# A nanobody against a Flavisolibacter lipocalin-like protein

The target was a lipocalin-like domain-containing protein from Flavisolibacter: MSMRSRILSSALLALIVVFSACKKDKDSTDPIVNPTSAALTAKVDGVNFQSKEAGAVSSIDSHSFFLSATDAQDNSISLTGPAAVGTYTGATNDETSGIYINKDGALWMSSMGDGTVTITITKYDVSSKKMSGTFSFTAPAAGSNATGTKTVTNGSFTDVTFVVQ

The starting binder was a nanobody (VHH): EVQLQASGGGFVQPGGSLRLSCAASGAPLSNPFMGWFRQAPGKEREFVSAILVFVRGYHYYADSVKGRFTISRDNSKNTVYLQMNSLRAEDTATYYCAWIRYLYTPSDKDYWGQGTQVTVSS

The site spanned several target strands and neighbouring loops. In the starting model, the binder's CDR1 loop lay against target Val57 to Ser59, Phe65, Phe66, Leu107 and Met109. CDR2 met target Phe66 and Ile101, while CDR3 reached the loops bearing Asp94, Ser111 and Gly143. Residues are numbered sequentially along each chain, not by an antibody scheme.

All structures and reported effects on binding came from computation, not experiment. Each variant was built on the best design so far, the current lead, and compared with it. Replacements always refer to the binder.

## CDR2 and the start of CDR1

The replacement p.Phe54Thr was predicted to be harmful. In CDR2, Phe54 had rested against target Leu12 and Phe66, whereas threonine kept only Phe66. The binder shifted, separating its Val55 from target Phe66 and its Asn75 from target Leu13. A small polar side chain probably covered this hydrophobic surface less well than a ring.

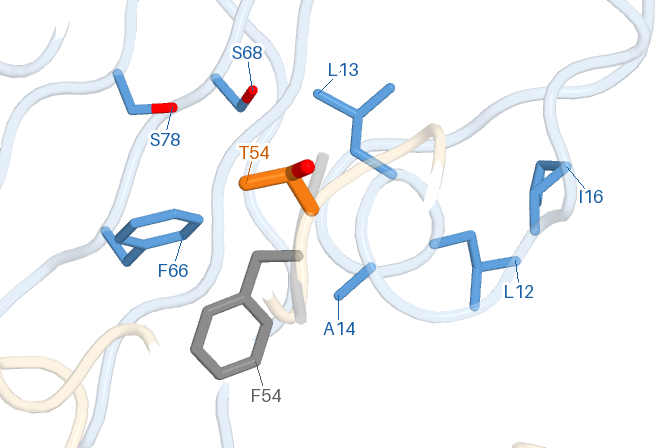
The p.Phe54Thr site with target Leu12, Leu13 and Phe66, showing the old side chain in gray, the new one in orange and target residues in blue. In every panel, a dashed line is a polar contact in that particular model; the text goes by what most predictions agree on, which may be fewer bonds.

In CDR1, p.Gly26Thr was predicted to be helpful, and this variant became the current lead. Glycine had made no stable contact, and threonine only grazed target Gln165, while binder Asn75 lost target Leu13. These contacts hardly explained the gain. Glycine is unusually flexible, so replacing it may have steadied the loop.

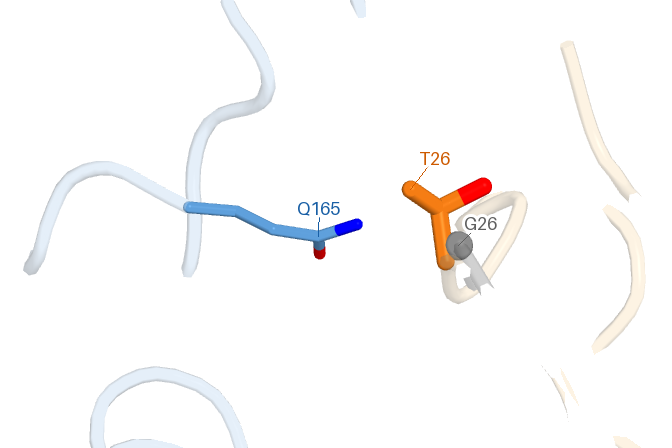
The p.Gly26Thr site with target Gln165.

The CDR2 replacement p.Tyr58His was predicted to be helpful and was carried forward. Tyrosine had lain against target Ile101 and Gly105; histidine retained Ile101 alone. Elsewhere, binder Tyr104 gained contact with target Ala142. The smaller ring may have let the binder settle more favorably, though the local contacts showed no clear advantage.

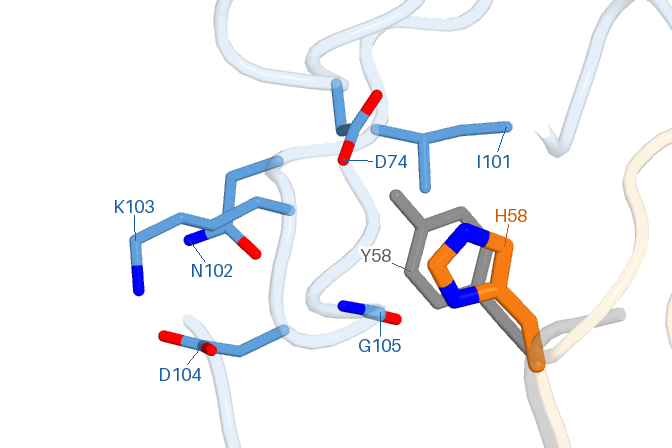
The p.Tyr58His site with target Ile101 to Gly105.

## The aromatic side chains of the three loops

Together, p.Tyr102Arg and p.Tyr104Glu in CDR3 were predicted to be harmless, with no real gain, so the current lead stayed. Arg102 kept the tyrosine's contact with target Ser111 and added Met112. Glu104 only brushed target Gly143 and Ser144, where tyrosine had packed against Ala142 and Gly143. The binder moved, and its Arg73 formed a salt bridge with target Asp30. Gains and losses may have cancelled.

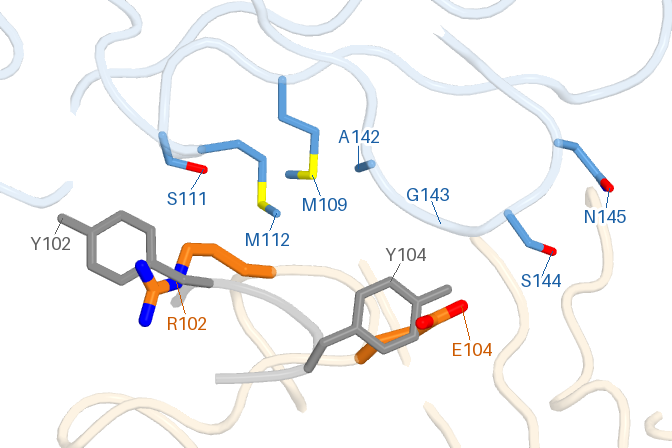
The p.Tyr102Arg and p.Tyr104Glu sites with target Ser111, Met112 and Ala142 to Asn145.

Back in CDR2, p.Phe54Asn was predicted to be very harmful. Asparagine still met target Phe66 and also reached Val57. As the binder shifted, its Pro32 gained target Ile99 and its Leu52 gained Phe66, but its framework residue Tyr60 lost a hydrogen bond to the backbone of target Gly105. Added contacts did not compensate, perhaps because a polar amide is costly to bury against nonpolar side chains.

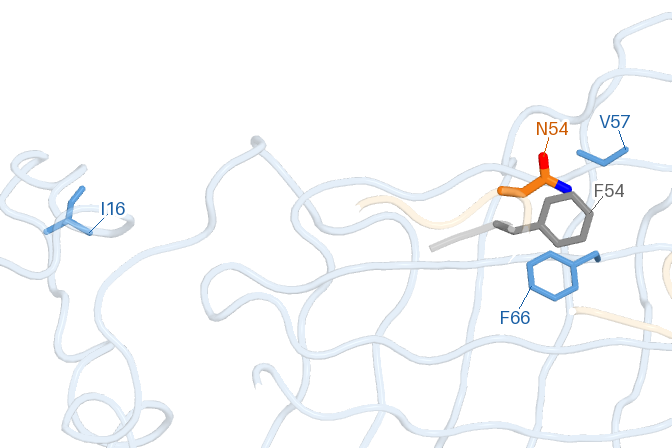
The p.Phe54Asn site with target Val57 and Phe66.

A large harmful effect was predicted for p.Phe33Met in CDR1. Phenylalanine had packed against target Leu107 and Met109, but methionine made only glancing contact with Leu107. Binder Pro32 gained target Ile99 without rescuing the variant. Hydrophobicity alone seemed insufficient here: a broad, rigid ring could span two side chains that a thin, flexible one did not.

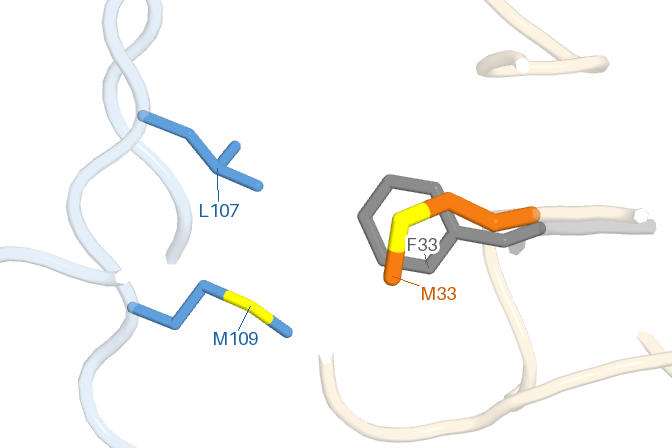
The p.Phe33Met site with target Leu107 and Met109.

## CDR1 near target Gln165, and CDR3

The CDR1 replacement p.Ala27Gly was predicted to be harmless but was not adopted. The backbone of Ala27 had formed a hydrogen bond with target Gln165, whereas glycine held no stable contact. The binder also shifted, parting its Leu52 from target Ile101. Neither interaction appeared essential in this setting.

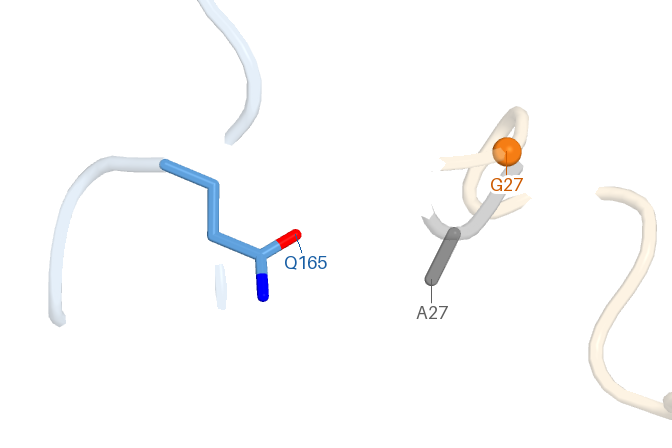
The p.Ala27Gly site with target Gln165.

The CDR3 pair p.Ile100Leu and p.Tyr104Glu was predicted to be helpful, and both entered the current lead. Neither isoleucine nor leucine at position 100 steadily touched the target. Glu104 gave up the tyrosine's contact with target Ala142, kept Gly143 and formed a hydrogen bond with Ser144, a natural partner for a carboxylate. In the adjusted pose, binder Pro32 met target Ile99 and binder Tyr102 reached target Met112. Neither replacement was tested alone, so the credit belonged to the pair.

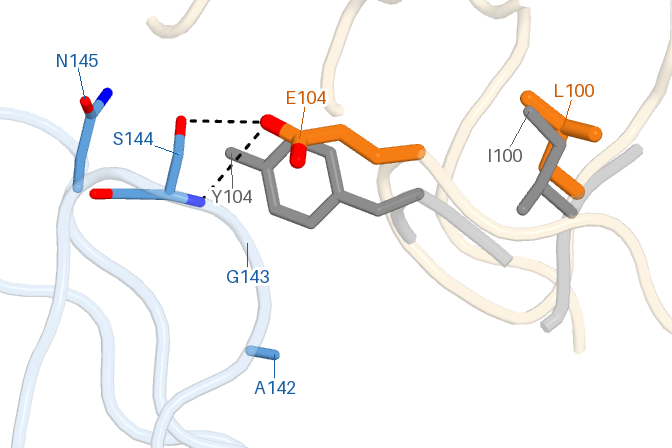
The p.Ile100Leu and p.Tyr104Glu sites with target Ala142, Gly143, Ser144 and Asn145.

At the start of CDR1, p.Thr26Phe was predicted to be harmless, and the current lead stood. Thr26 had no lasting target contact in that lead, and phenylalanine found none despite a change in pose. With nothing to lie against, the large ring apparently added nothing.

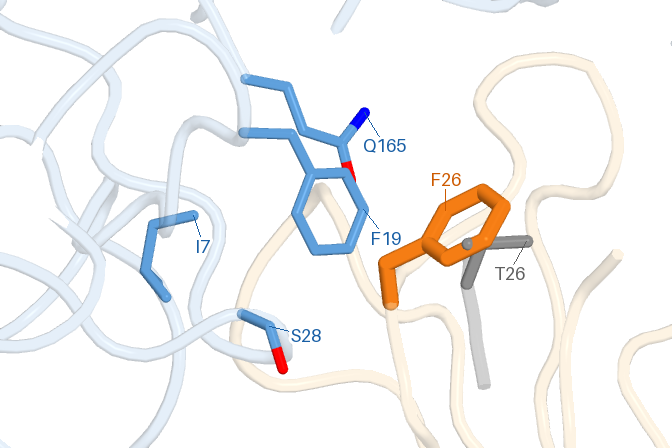
The p.Thr26Phe site with target Ile7, Phe19, Ser28 and Gln165.

For p.Thr26Glu, the prediction was also harmless, with no gain to keep. Where threonine had been free of the target, glutamate approached the similarly charged target Asp61, and the shifted binder lost the contact between its Pro32 and target Ile99. That polar, aromatic and acidic residues fared alike suggested that the earlier benefit came from removing glycine.

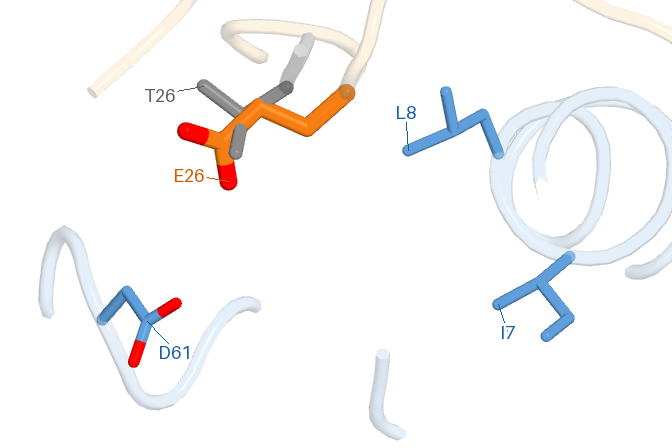
The p.Thr26Glu site with target Ile7, Leu8 and Asp61.

## Around target Phe66, Ile99 and Ser111

Combining p.Phe54Val in CDR2 with p.Tyr102Lys in CDR3 was predicted to be very harmful. Val54 still touched target Phe66. Lys102 retained target Ser111 and Met112 and added a hydrogen bond to the Ser111 backbone. The binder moved and gained several contacts, including a hydrogen bond from its Lys66 to target Ser144, but CDR1 lost those from Ala27 to target Gln165 and from Ser30 to target Glu95. Two rings had gone at once, so this variant could not apportion the damage.

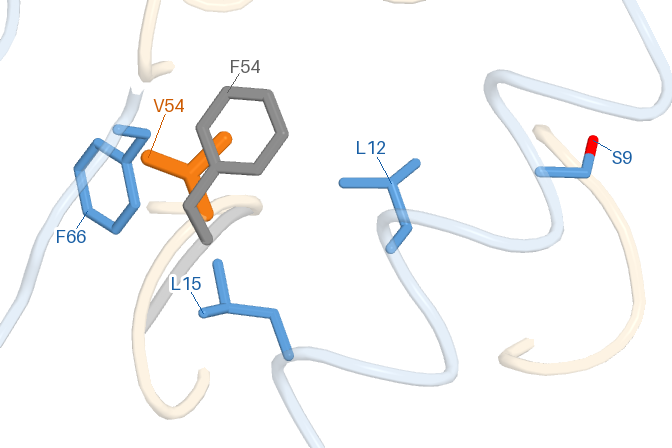
The p.Phe54Val site in the double variant, with target Leu12, Leu15 and Phe66.

The single replacement p.Tyr102Ser was predicted to be strongly harmful. Serine lost the tyrosine's contacts with target Ser111 and Met112 and touched Met109 instead. The rearranged binder gained contacts, among them a salt bridge from its Arg101 to target Asp94. However, its Leu29, Ser30 and His58 lost interactions with target Phe66, Glu95 and Gly105, respectively. Position 102 probably needed reach, since arginine had met both Ser111 and Met112 in a tolerated double variant.

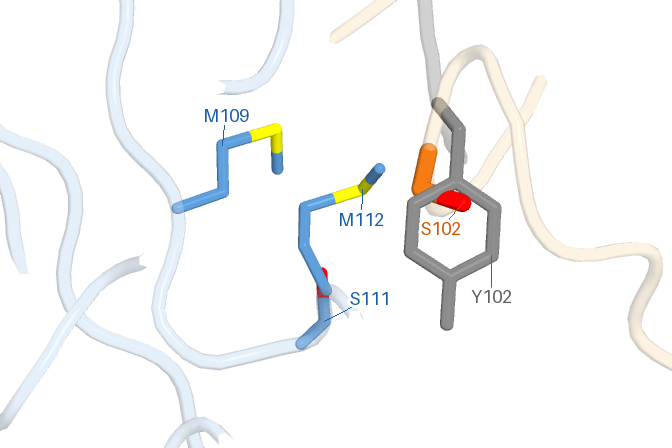
The p.Tyr102Ser site with target Met109, Ser111 and Met112.

In CDR1, p.Pro32Ala was predicted to be very harmful. Proline had sat against target Ile99, which alanine scarcely reached, and the pose changed. The penalty was large for one weakened contact, particularly one that the harmless p.Thr26Glu variant had also lost. Proline restricts the backbone, so it may additionally have shaped the loop carrying Leu29 and Phe33.

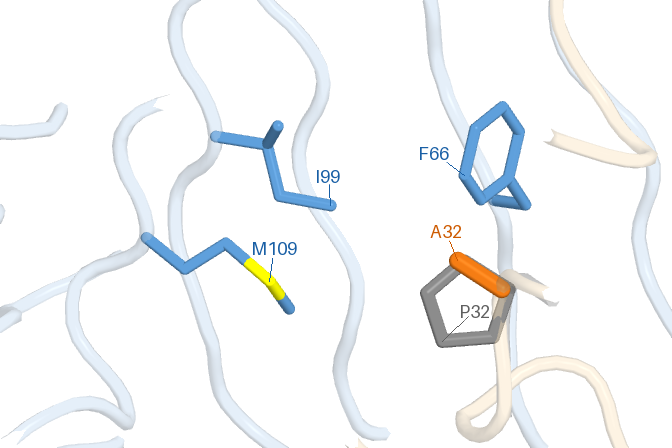
The p.Pro32Ala site with target Phe66, Ile99 and Met109.

On its own, p.Phe54Val was predicted to be harmful. Valine kept contact with target Phe66, but the binder shifted. Its Val55 left target Phe66 and Ile101, its Ala27 lost the bond to target Gln165, and its Arg56 approached the positively charged target Lys23. Even a nonpolar substitute fell short, suggesting that the ring's size and shape mattered. The milder penalty than in the double variant implied that Lys102 had added to the harm there.

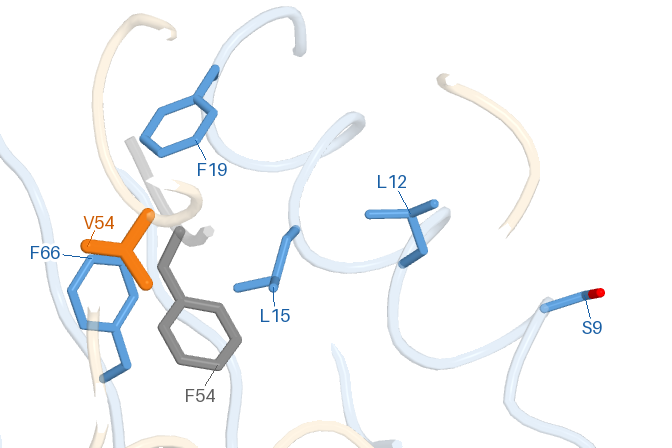
The p.Phe54Val site with target Leu12, Leu15, Phe19 and Phe66.

The pair p.Leu29Arg in CDR1 and p.Phe54His in CDR2 was predicted to be severely harmful. Leu29 had nestled among target Val57, Ser58, Ser59, Phe65 and Phe66; arginine kept only Val57 and formed a hydrogen bond with Gln165. His54 stayed against target Phe66 and made a backbone hydrogen bond with target Thr29. In the altered pose, binder Arg56 gained a salt bridge to target Asp74, while Ala27 lost target Gln165 and Val55 lost target Ile101. New polar interactions apparently could not replace the packing, although neither replacement could be blamed alone.

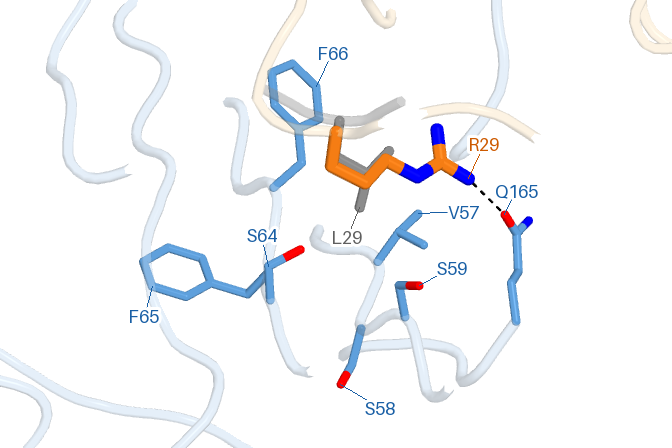
The p.Leu29Arg site in the variant also carrying p.Phe54His, with target Val57 to Ser59, Phe65, Phe66 and Gln165.

## Charged side chains and the Ile99 patch

A harmful effect was predicted for p.Lys109Met in CDR3. Binder Lys109 had formed a salt bridge with target Asp94, which methionine merely skimmed as the pose shifted. Methionine approaches lysine in length but carries no charge, so the lost ion pair was the likely cause.

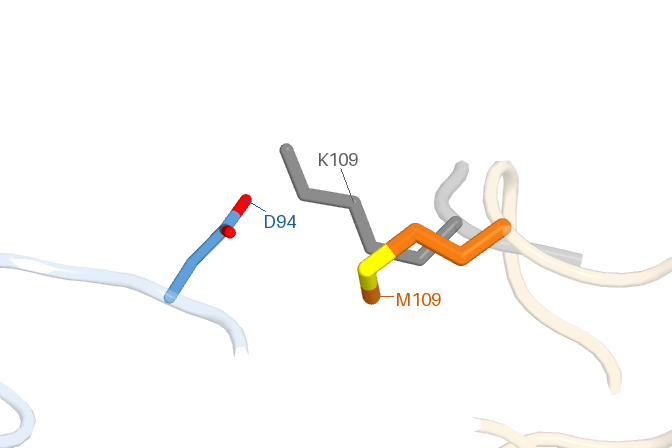
The p.Lys109Met site with target Asp94.

The CDR1 replacement p.Pro32Trp was predicted to be very harmful. Proline had packed against target Ile99, but with tryptophan no reliable bound arrangement emerged, so its contacts could not be interpreted. The bulky ring may not have fitted, and, like alanine, it lacked proline's backbone constraint.

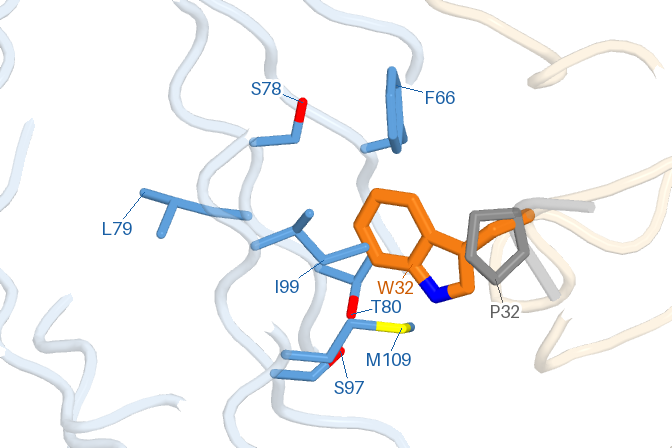
The p.Pro32Trp site in an uncertain model, with target Phe66, Thr80, Ile99 and Met109.

In CDR2, p.Arg56Pro was predicted to be harmless and did not displace the current lead. Neither arginine nor proline held a stable target contact. The binder shifted, its Leu29 losing target Phe66 and its His58 losing target Gly105, with little net effect. Position 56 seemed to contribute little directly.

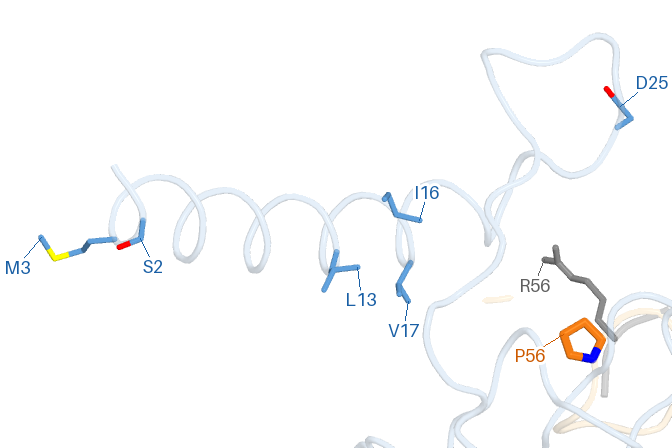
The p.Arg56Pro site with target Leu13, Ile16, Val17 and Asp25.

## The interface as a whole

The best design carried p.Gly26Thr, p.Tyr58His, p.Ile100Leu and p.Tyr104Glu. Its interface was modelled with confidence, and it was predicted to bind far better than the starting nanobody.

Its sequence was: EVQLQASGGGFVQPGGSLRLSCAASTAPLSNPFMGWFRQAPGKEREFVSAILVFVRGHHYYADSVKGRFTISRDNSKNTVYLQMNSLRAEDTATYYCAWLRYLETPSDKDYWGQGTQVTVSS

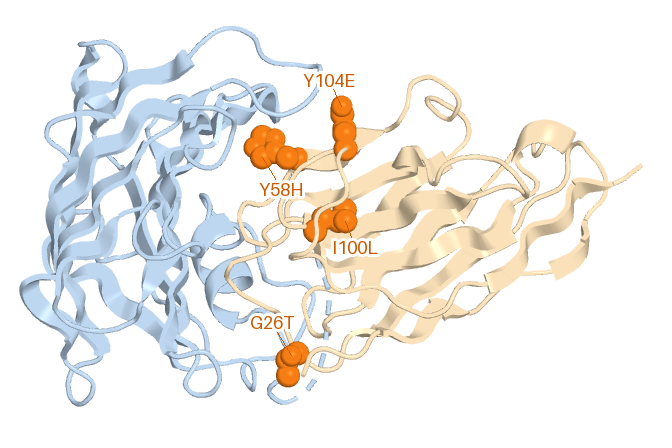
The final complex, with the target in pale blue, the binder in pale orange and side chains differing from the start as orange spheres.

The predictions favored a nonpolar core on the target's strands. Binder Phe33 spanned target Leu107 and Met109, Phe54 lay against target Phe66, and Pro32 met target Ile99. Leu29 covered the patch around target Val57 and Phe65, although it was replaced only in a pair. Beside this core, histidine was preferred to tyrosine at position 58, against target Ile101.

At the target's loops, the predictions favored Tyr102 against Ser111 and Met112, a positive charge at position 109 facing Asp94, and Glu104 near Ser144 when accompanied by Leu100. Position 26 accepted all three alternatives to glycine, and positions 27 and 56 each tolerated the one change tried. The changes to avoid, on these predictions, were giving up the rings at 33 and 54, replacing Pro32, putting serine or probably lysine at 102, neutralizing Lys109, and trading nonpolar packing for scattered polar contacts.